# Edits to a nanobody against ribosomal protein bL21

A binder for this site on large ribosomal subunit protein bL21, from Campylobacterales, faces a mixed chemical problem. The site consists mostly of β-strands whose aliphatic side chains lie among hydroxyl, amide and charged groups, so a partner has to cover nonpolar surface without stranding polar atoms away from water. All structures and binding changes described here are computed predictions, not laboratory measurements.

Target sequence: MYAIVKNGGKQYRVNEGDTLFLDKIADVESGNEIELDTMAISKDGELTLGSGSVKAEVIEEGRAKKVIIYKKRRRKDSKLKKGFRRTYTKVKITAISA

Starting nanobody: QVQLVESGGGLVQAGGSLRLSCAASGRTFDIVIMGWFRQAPGKERDIVAAIEIEYGDIYYADSVKGRFTISRDNAKNTVYLQMNSLKPEDTAVYYCNAKVEYEPYGPLEDSWGQGTQVTVSS

Computed backbone of the complex, before any changes:
């Protein structure tokens, strides 16, 4: 059994007990239970789309390692690199219900 | 990294049958789900059927249950859509889709074919 969930425009295949690093989820704290947007569930010989429930526990919020995004520039500033730090929400999948 | 090629579309009379094929190439071991979507003129792209690769679990849209059958040939990395008892409302461009997991626990990436036209005349 697994599910496909959506967060921040990205989709993930998850099983119960999996830990994921999702793009930041607003207004959550460590220990909170949340429900992830469920795209699909594969269970007991059936693929269910657009319904079901995936619950997760928020483990922590943090900042990912520095992400360097290369911006295409005219040659004048070719040495400039722009670094971004992305905030993530780490979650553990606690329940999948079709 | 995963490329999809559809074939088998065409013109058919109502009540007739067509079989669509979608051949996957590239990193096909990473495919999680393959499926068929369709888009009629002026409408949104709608799911028709899907098959997940690990367990073989299948979804059909209500409008096609009992008439369409999705299947796969693992040896050829190919998914089929057998369309029977076709109706004029089945007329659409049919797109193959694959959801691919390139990195463990990473985001899935969608790959799409270019589409194949199915036209059902009354």
């Amino acid at each position: 059994m697994y599910a496909i969930v959506k967060n921040g425009g990205k989709q993930y295949r998850v099983n119960e007990g999996d830990t994921l690093f999702l793009d930041k989820i607003a207004d959550v704290e460590s220990g909170n239970e949340i429900e992830l947007d469920t795209m699909a569930i594969s269970k007991d010989g059936e693929l269910t789309l657009g319904s079901g429930s995936v619950k997760a526990e928020v483990i922590e919020e943090g900042r990912a390692k520095k992400v360097i995004i290369y911006k295409k520039r005219r040659r004048k500033d070719s040495k400039l690199k722009k670094g971004f730090r992305r905030t993530y929400t780490k979650v553990k999948i606690t329940a999948i219900s079709a | 990294q995963v490329q999809l090629v559809e074939s088998g579309g065409g013109l058919v009379q109502a009540g007739g049958s067509l079989r669509l094929s979608c051949a996957a190439s590239g990193r096909t071991f990473d495919i999680v789900i393959m499926g068929w979507f369709r888009q009629a003129p002026g409408k949104e792209r709608d799911i028709v059927a899907a098959i997940e690769i690990e367990y073989g679990d299948i979804y059909y849209a209500d409008s096609v249950k009992g008439r369409f059958t999705i299947s796969r040939d693992n040896a050829k990395n190919t998914v089929y859509l057998q369309m029977n008892s076709l109706k004029p409302e089945d007329t659409a461009v049919y797109y193959c889709n694959a959801k691919v997991e390139y990195e463990p626990y990473g985001p899935l990436e969608d790959s799409w074919g270019q589409g194949t036209q199915v036209t059902v005349s009354s």

Residues are numbered sequentially along each chain, not by an antibody scheme. In the starting model, the binder's CDR1 lies against target Y2, I4 and R13. CDR2 meets target Y2 and the stretch from S42 to L49, where binder I58 pairs its backbone with that of target L47. CDR3 runs along target K10 to R13. Each variant is built on, and compared with, the best design so far, called the reference.

## CDR3 and CDR1 around target Q11 and I4

The first variant carries D110→E, at a CDR3 aspartate that only grazes target Q11. Introducing this edit leaves predicted affinity essentially unchanged, and the starting design remains the reference. E110 has no persistent contact with the target, which suggests that the longer acid neither gains nor sacrifices much in this setting.

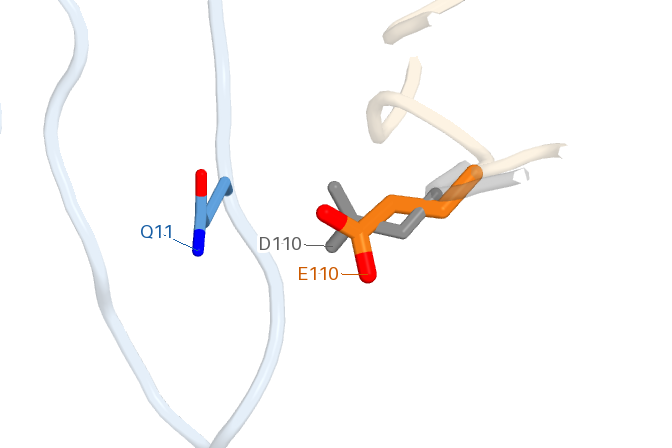
Binder edit D110→E beside target Q11, with the old side chain in gray, the new one in orange and target residues in blue. The close-ups each come from a single predicted structure, whose polar contacts are dashed; some don't hold up in repeat predictions, and the text doesn't count them.

The edit I33→D replaces a CDR1 isoleucine that rests against target I4. Predicted affinity is greatly diminished versus the reference, and the edit is dropped. The variant cannot be placed reliably on the target. A likely cause is that a carboxylate is costly to strip of water and finds no compensating partner in an aliphatic neighbor.

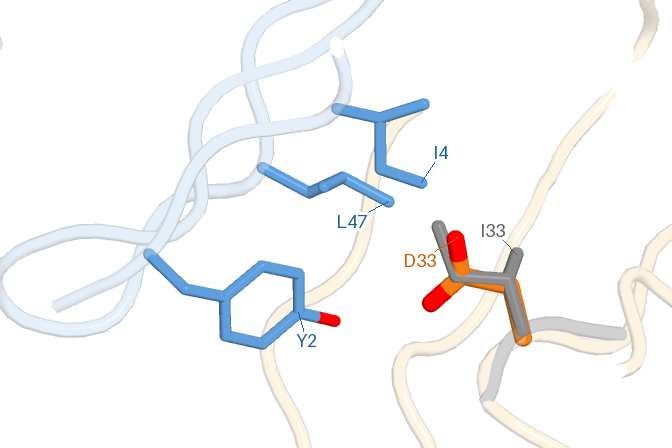
Binder edit I33→D with target Y2, I4 and L47, the variant superimposed on the reference pose.

The next variant combines I33→Y, opposite target I4, with Y59→F, at a CDR2 tyrosine that covers target L47 and L49. It is predicted to be a far weaker binder than the reference and is set aside. No dependable binding geometry emerges. Added bulk at position 33 or loss of the hydroxyl at 59 could be responsible, and the pair does not separate them.

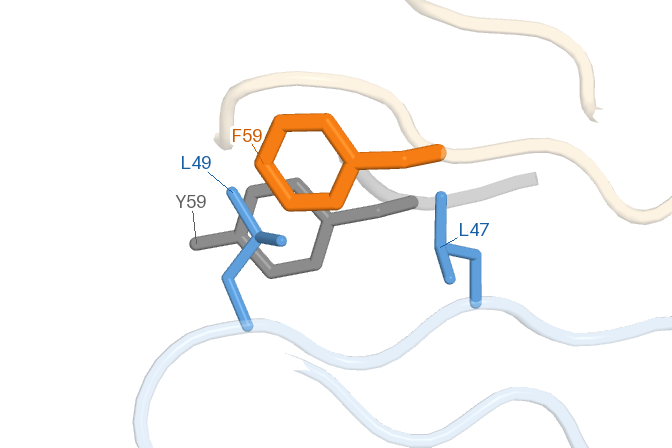
Binder edit Y59→F with target L47 and L49.

V32→A trims a CDR1 valine that touches target Y2 and R13, while D110→N neutralizes the aspartate near target Q11. The takeaway is that modelled binding holds steady, so the reference stands. A32 keeps contact with target R13 but not Y2, N110 has no lasting contact, and binder E54 loses its salt bridge to target R13. The lost interactions appear dispensable in this background.

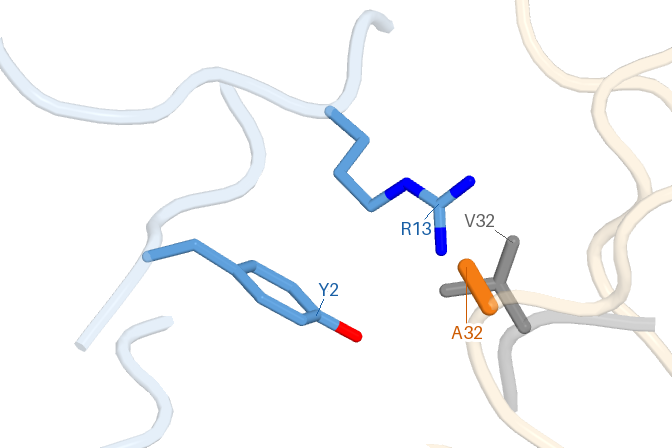
Binder edit V32→A with target Y2 and R13.

## CDR2 and its neighbors at target Y2 and S42 to L49

E52→D and Y55→R are made together in CDR2. Binder E52 hydrogen-bonds to target Y2 and lies against both Y2 and S42, and binder Y55 also leans on Y2. This variant is expected to bind the target better, and it becomes the reference, with both edits carried forward.

D52 preserves the hydrogen bond and packing with target Y2, while R55 contacts that ring and adds a hydrogen bond to target S42. Elsewhere, binder D30 replaces E54 as a salt-bridge partner of target R13, and binder D110 gains a hydrogen bond to target Q11. Binder Y105 and P107 lose contact with target D18 and K10, respectively. The shorter acid and flexible arginine may fit this polar patch better, but neither edit can be credited alone.

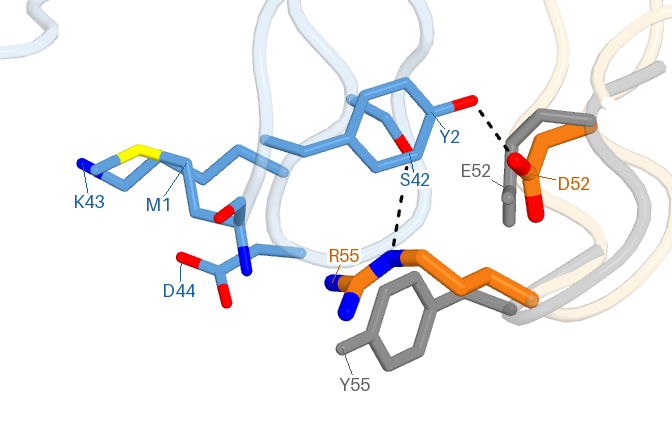
Binder edits E52→D and Y55→R with target M1, Y2, S42, K43 and D44.

A50→V enlarges a residue at the fringe of target L47 and L49, and D52→Y replaces the aspartate bonded to target Y2. Introducing the pair sharply decreases predicted affinity, and neither edit is kept. The model finds no convincing arrangement of the complex. Both edits add volume, so crowding is plausible, perhaps compounded by loss of the carboxylate.

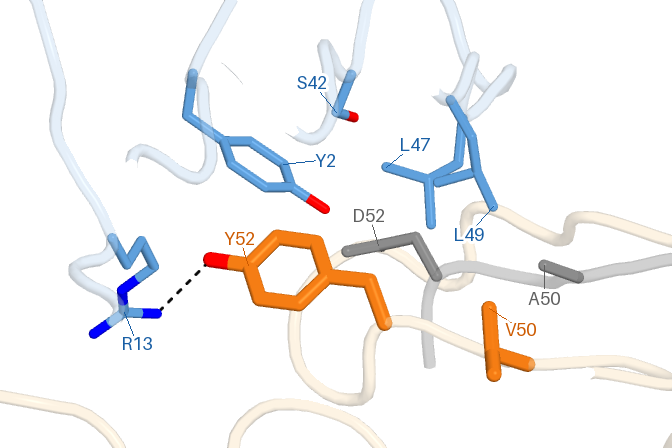
Binder edits A50→V and D52→Y with target Y2, R13, S42, L47 and L49.

D57→S changes an aspartate that hydrogen-bonds to target S42 and to the backbone of K43 and G45, while lying along G45, E46 and L47. Computed affinity is retained from the reference, which stays in place. S57 keeps the S42 bond and the packing but gives up the bonds to the backbone. Binder D52 now bonds to target S42, and binder I58 gains a backbone hydrogen bond with target G45, which may offset the loss.

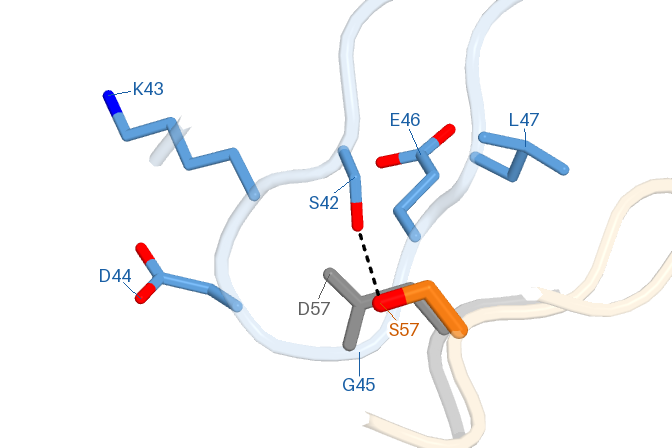
Binder edit D57→S with target S42 through L47.

I33→Y is next paired with Y59→R. In the current reference, binder I33 touches target I4 and L47, and binder Y59 spans target L47 and L49. The variant is a weaker predicted binder than the reference and is not adopted. Y33 reaches target I4, L47 and L49, whereas R59 contacts only L47. Binder L108 gains contact with target R13, and binder D110 loses its bond to target Q11. Arginine may cover the leucines less well than an aromatic ring, though the bulk of Y33 may also carry a cost.

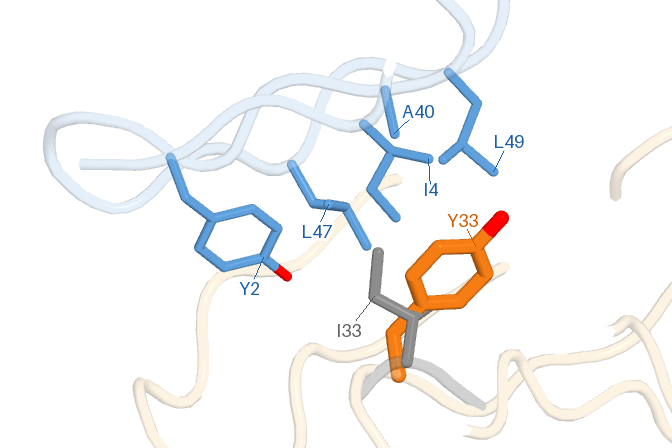
Binder edit I33→Y with target Y2, I4, A40, L47 and L49, the reference binder superimposed on the new pose.

D52→V and D57→Q replace the aspartates that hydrogen-bond to target Y2 and to the target turn around S42 to G45, respectively. Here modelled binding deteriorates severely, and the reference is unchanged. V52 lies against target Y2 and L47, and Q57 against target G45 and E46, without hydrogen bonds. CDR1 also loosens, losing contacts with target Y2 and L47 and its salt bridge to R13. Valine's inability to bond to the target tyrosine is one plausible contributor.

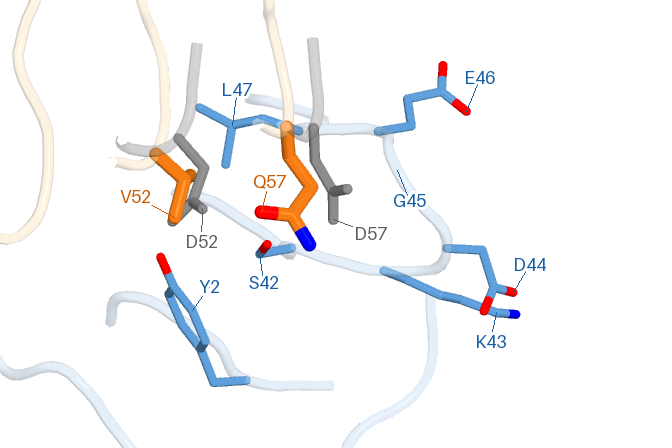
Binder edits D52→V and D57→Q with target Y2 and S42 through L47.

## The target strands bearing Q11 and L47

I51→K alters a residue in marginal contact with target L47. It comes with L108→H, at a CDR3 leucine that sits against target I4 and Q11 and pairs its backbone with Q11. The variant is expected to bind much worse and is discarded. Its position on the target is uncertain. Histidine may suit the nonpolar contact poorly, or lysine may disturb the nanobody's own packing.

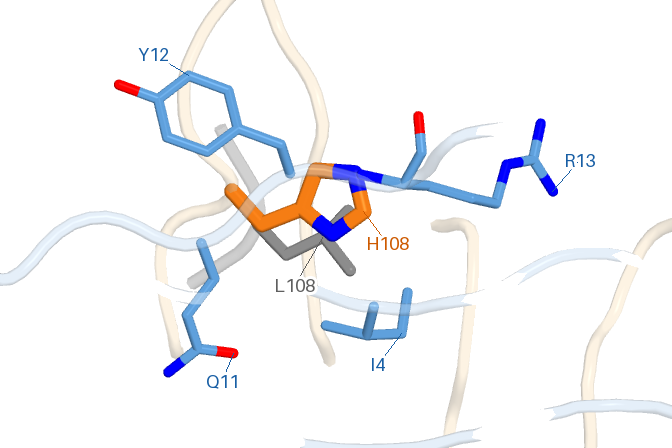
Binder edit L108→H with target I4, Q11, Y12 and R13.

I51→V alone shortens the isoleucine that brushes target L47. Introducing it leaves computed affinity about the same, and the reference keeps I51. V51 is just as peripheral to L47, consistent with a side chain that contributes little directly to the interface.

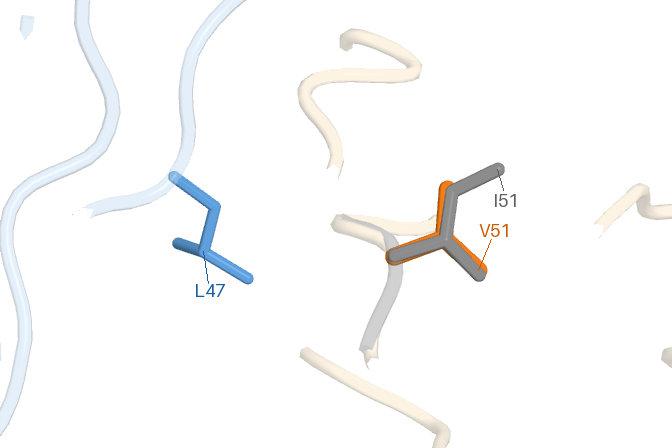
Binder edit I51→V with target L47.

D52→Y and D57→Y put aromatic rings in place of the aspartates bonded to target Y2 and to the target's S42 to G45 turn. Predicted affinity is much diminished versus the reference, and the pair is rejected. The complex is too uncertain for new contacts to be assigned. Extra bulk or lost hydrogen bonding could explain this, but this variant alone does not show at which position.

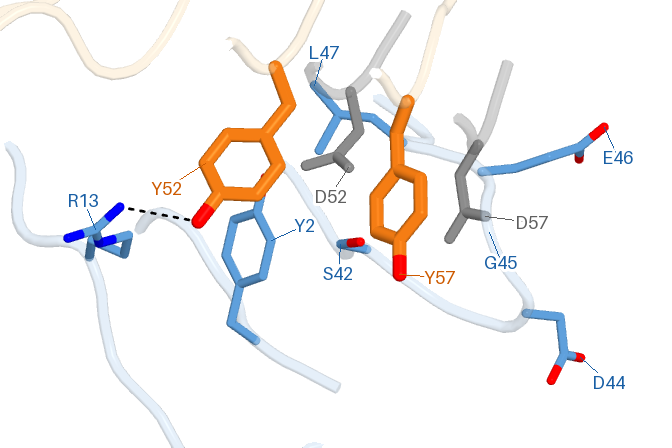
Binder edits D52→Y and D57→Y with target Y2, R13, S42 and D44 through L47.

## CDR1 at target R13

V32→Y enlarges the valine that contacts target Y2 and R13. This variant is predicted to be a far weaker binder than the reference, so V32 stays. Y32 touches R13 but no longer Y2, and binder D30 and E101 both lose their salt bridges to target R13. Since alanine is tolerated here in an earlier variant, the likely problem is size, with the ring disturbing the arginine's approach to its acidic partners.

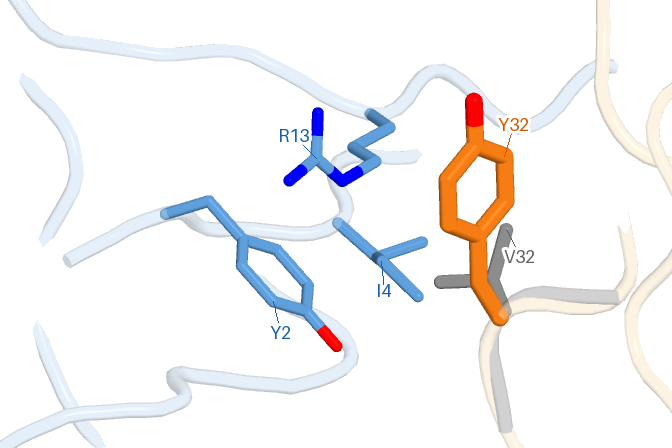
Binder edit V32→Y with target Y2, I4 and R13.

D30→E and D110→E lengthen the acids that form a salt bridge with target R13 and a hydrogen bond with target Q11, respectively. The upshot is that predicted binding deteriorates, and both aspartates are retained. E30 maintains the salt bridge, while E110 makes no stable contact. D110→E is neutral in the starting design, but it may matter now that there is a bond to lose. A cost from E30 cannot be excluded.

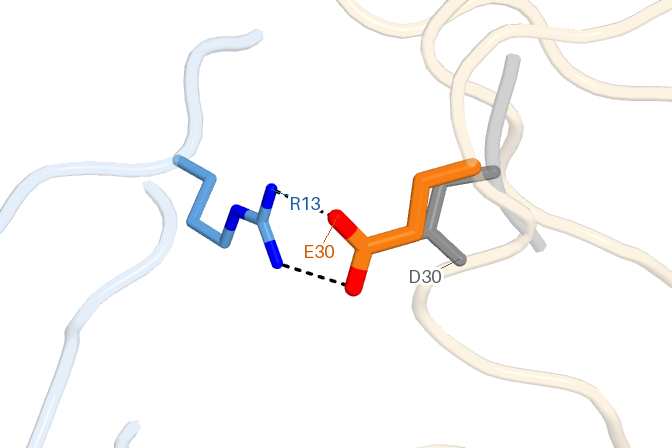
Binder edit D30→E with target R13.

## The CDR2 and CDR3 flanks

Y59→K and L108→K replace the tyrosine over target L47 and L49 and the leucine against target I4 and Q11. The variant is expected to bind far worse and is not carried forward. The binder shifts on the target: K59 touches only L47, and K108 merely skims G9 to Q11, without the backbone pairing. Binder D57 loses its bonds to the target backbone, and binder E54 replaces D30 at target R13. New contacts from binder V32 and D52 to target I4 and L47 apparently cannot make up for placing charges at hydrophobic anchor points.

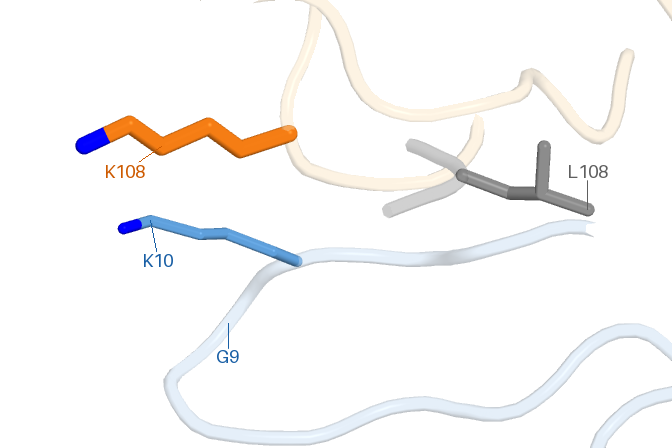
Binder edit L108→K with target G9 and K10, the reference binder superimposed on the new pose.

D57→Y alone replaces the aspartate that bonds to target S42 and the K43 and G45 backbone and lies along G45 to L47. Introducing this edit increases predicted affinity, and the variant becomes the reference. Y57 spreads over target S42, K43, G45, E46 and L47, and binder D52 gains a hydrogen bond to S42. Binder I33 loses its contact with target L47, binder I58 its backbone bond to that residue, and binder R55 its packing against target Y2.

Broad coverage of the turn by the ring seems to outweigh the lost interactions, and removing a negative charge near target D44 and E46 may help. The result also points to D52→Y as the damaging edit in the double-tyrosine variant.

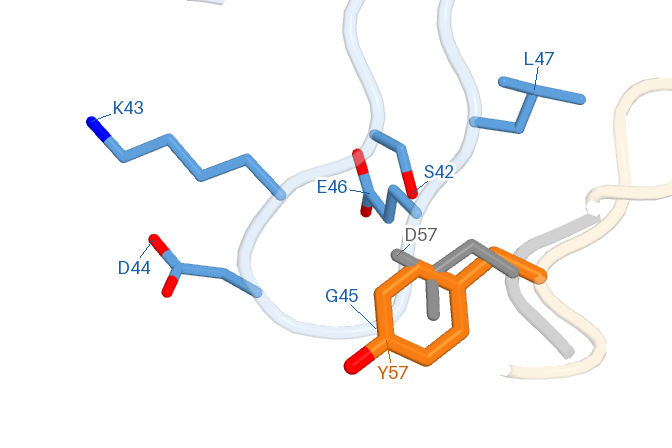
Binder edit D57→Y with target S42 through L47.

## The interface as a whole

The best design overall carries E52→D, Y55→R and D57→Y. It is predicted to bind far better than the starting nanobody, and its interface is modelled with confidence.

Final sequence: QVQLVESGGGLVQAGGSLRLSCAASGRTFDIVIMGWFRQAPGKERDIVAAIDIERGYIYYADSVKGRFTISRDNAKNTVYLQMNSLKPEDTAVYYCNAKVEYEPYGPLEDSWGQGTQVTVSS

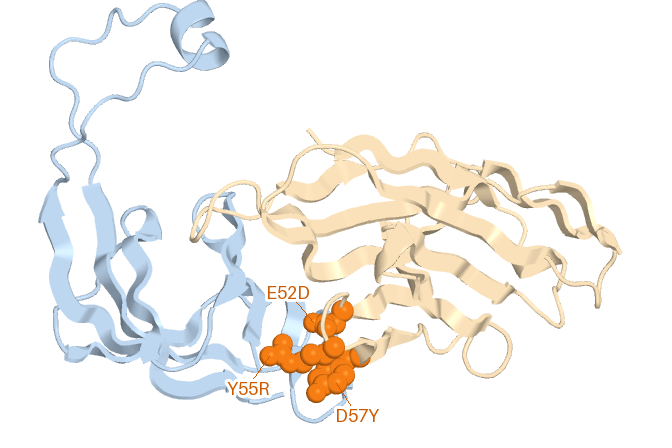
The final complex, with the target in pale blue, the binder in pale orange and side chains that differ from the start as orange spheres.

The predictions favor hydrophobic cover for the target's aliphatic residues: binder I33 and L108 on target I4, binder Y59 on target L47 and L49, and framework I47 on L49. Around this cover they favor matched polar groups. Binder D52 bonds to target Y2 and S42, binder D30 and E101 pair with target R13, and binder K99, D110 and the L108 backbone engage target Q11. At binder position 57, serine is tolerated but tyrosine is preferred, while R55 is supported only in combination with D52.

The predictions also favor a small side chain at binder position 32 and a short acid at 52. The clearest things to avoid are tyrosine at either position and aspartate at 33. On the less direct evidence of paired edits, tyrosine at 33 and charged or polar replacements for Y59 and L108 are also disfavored.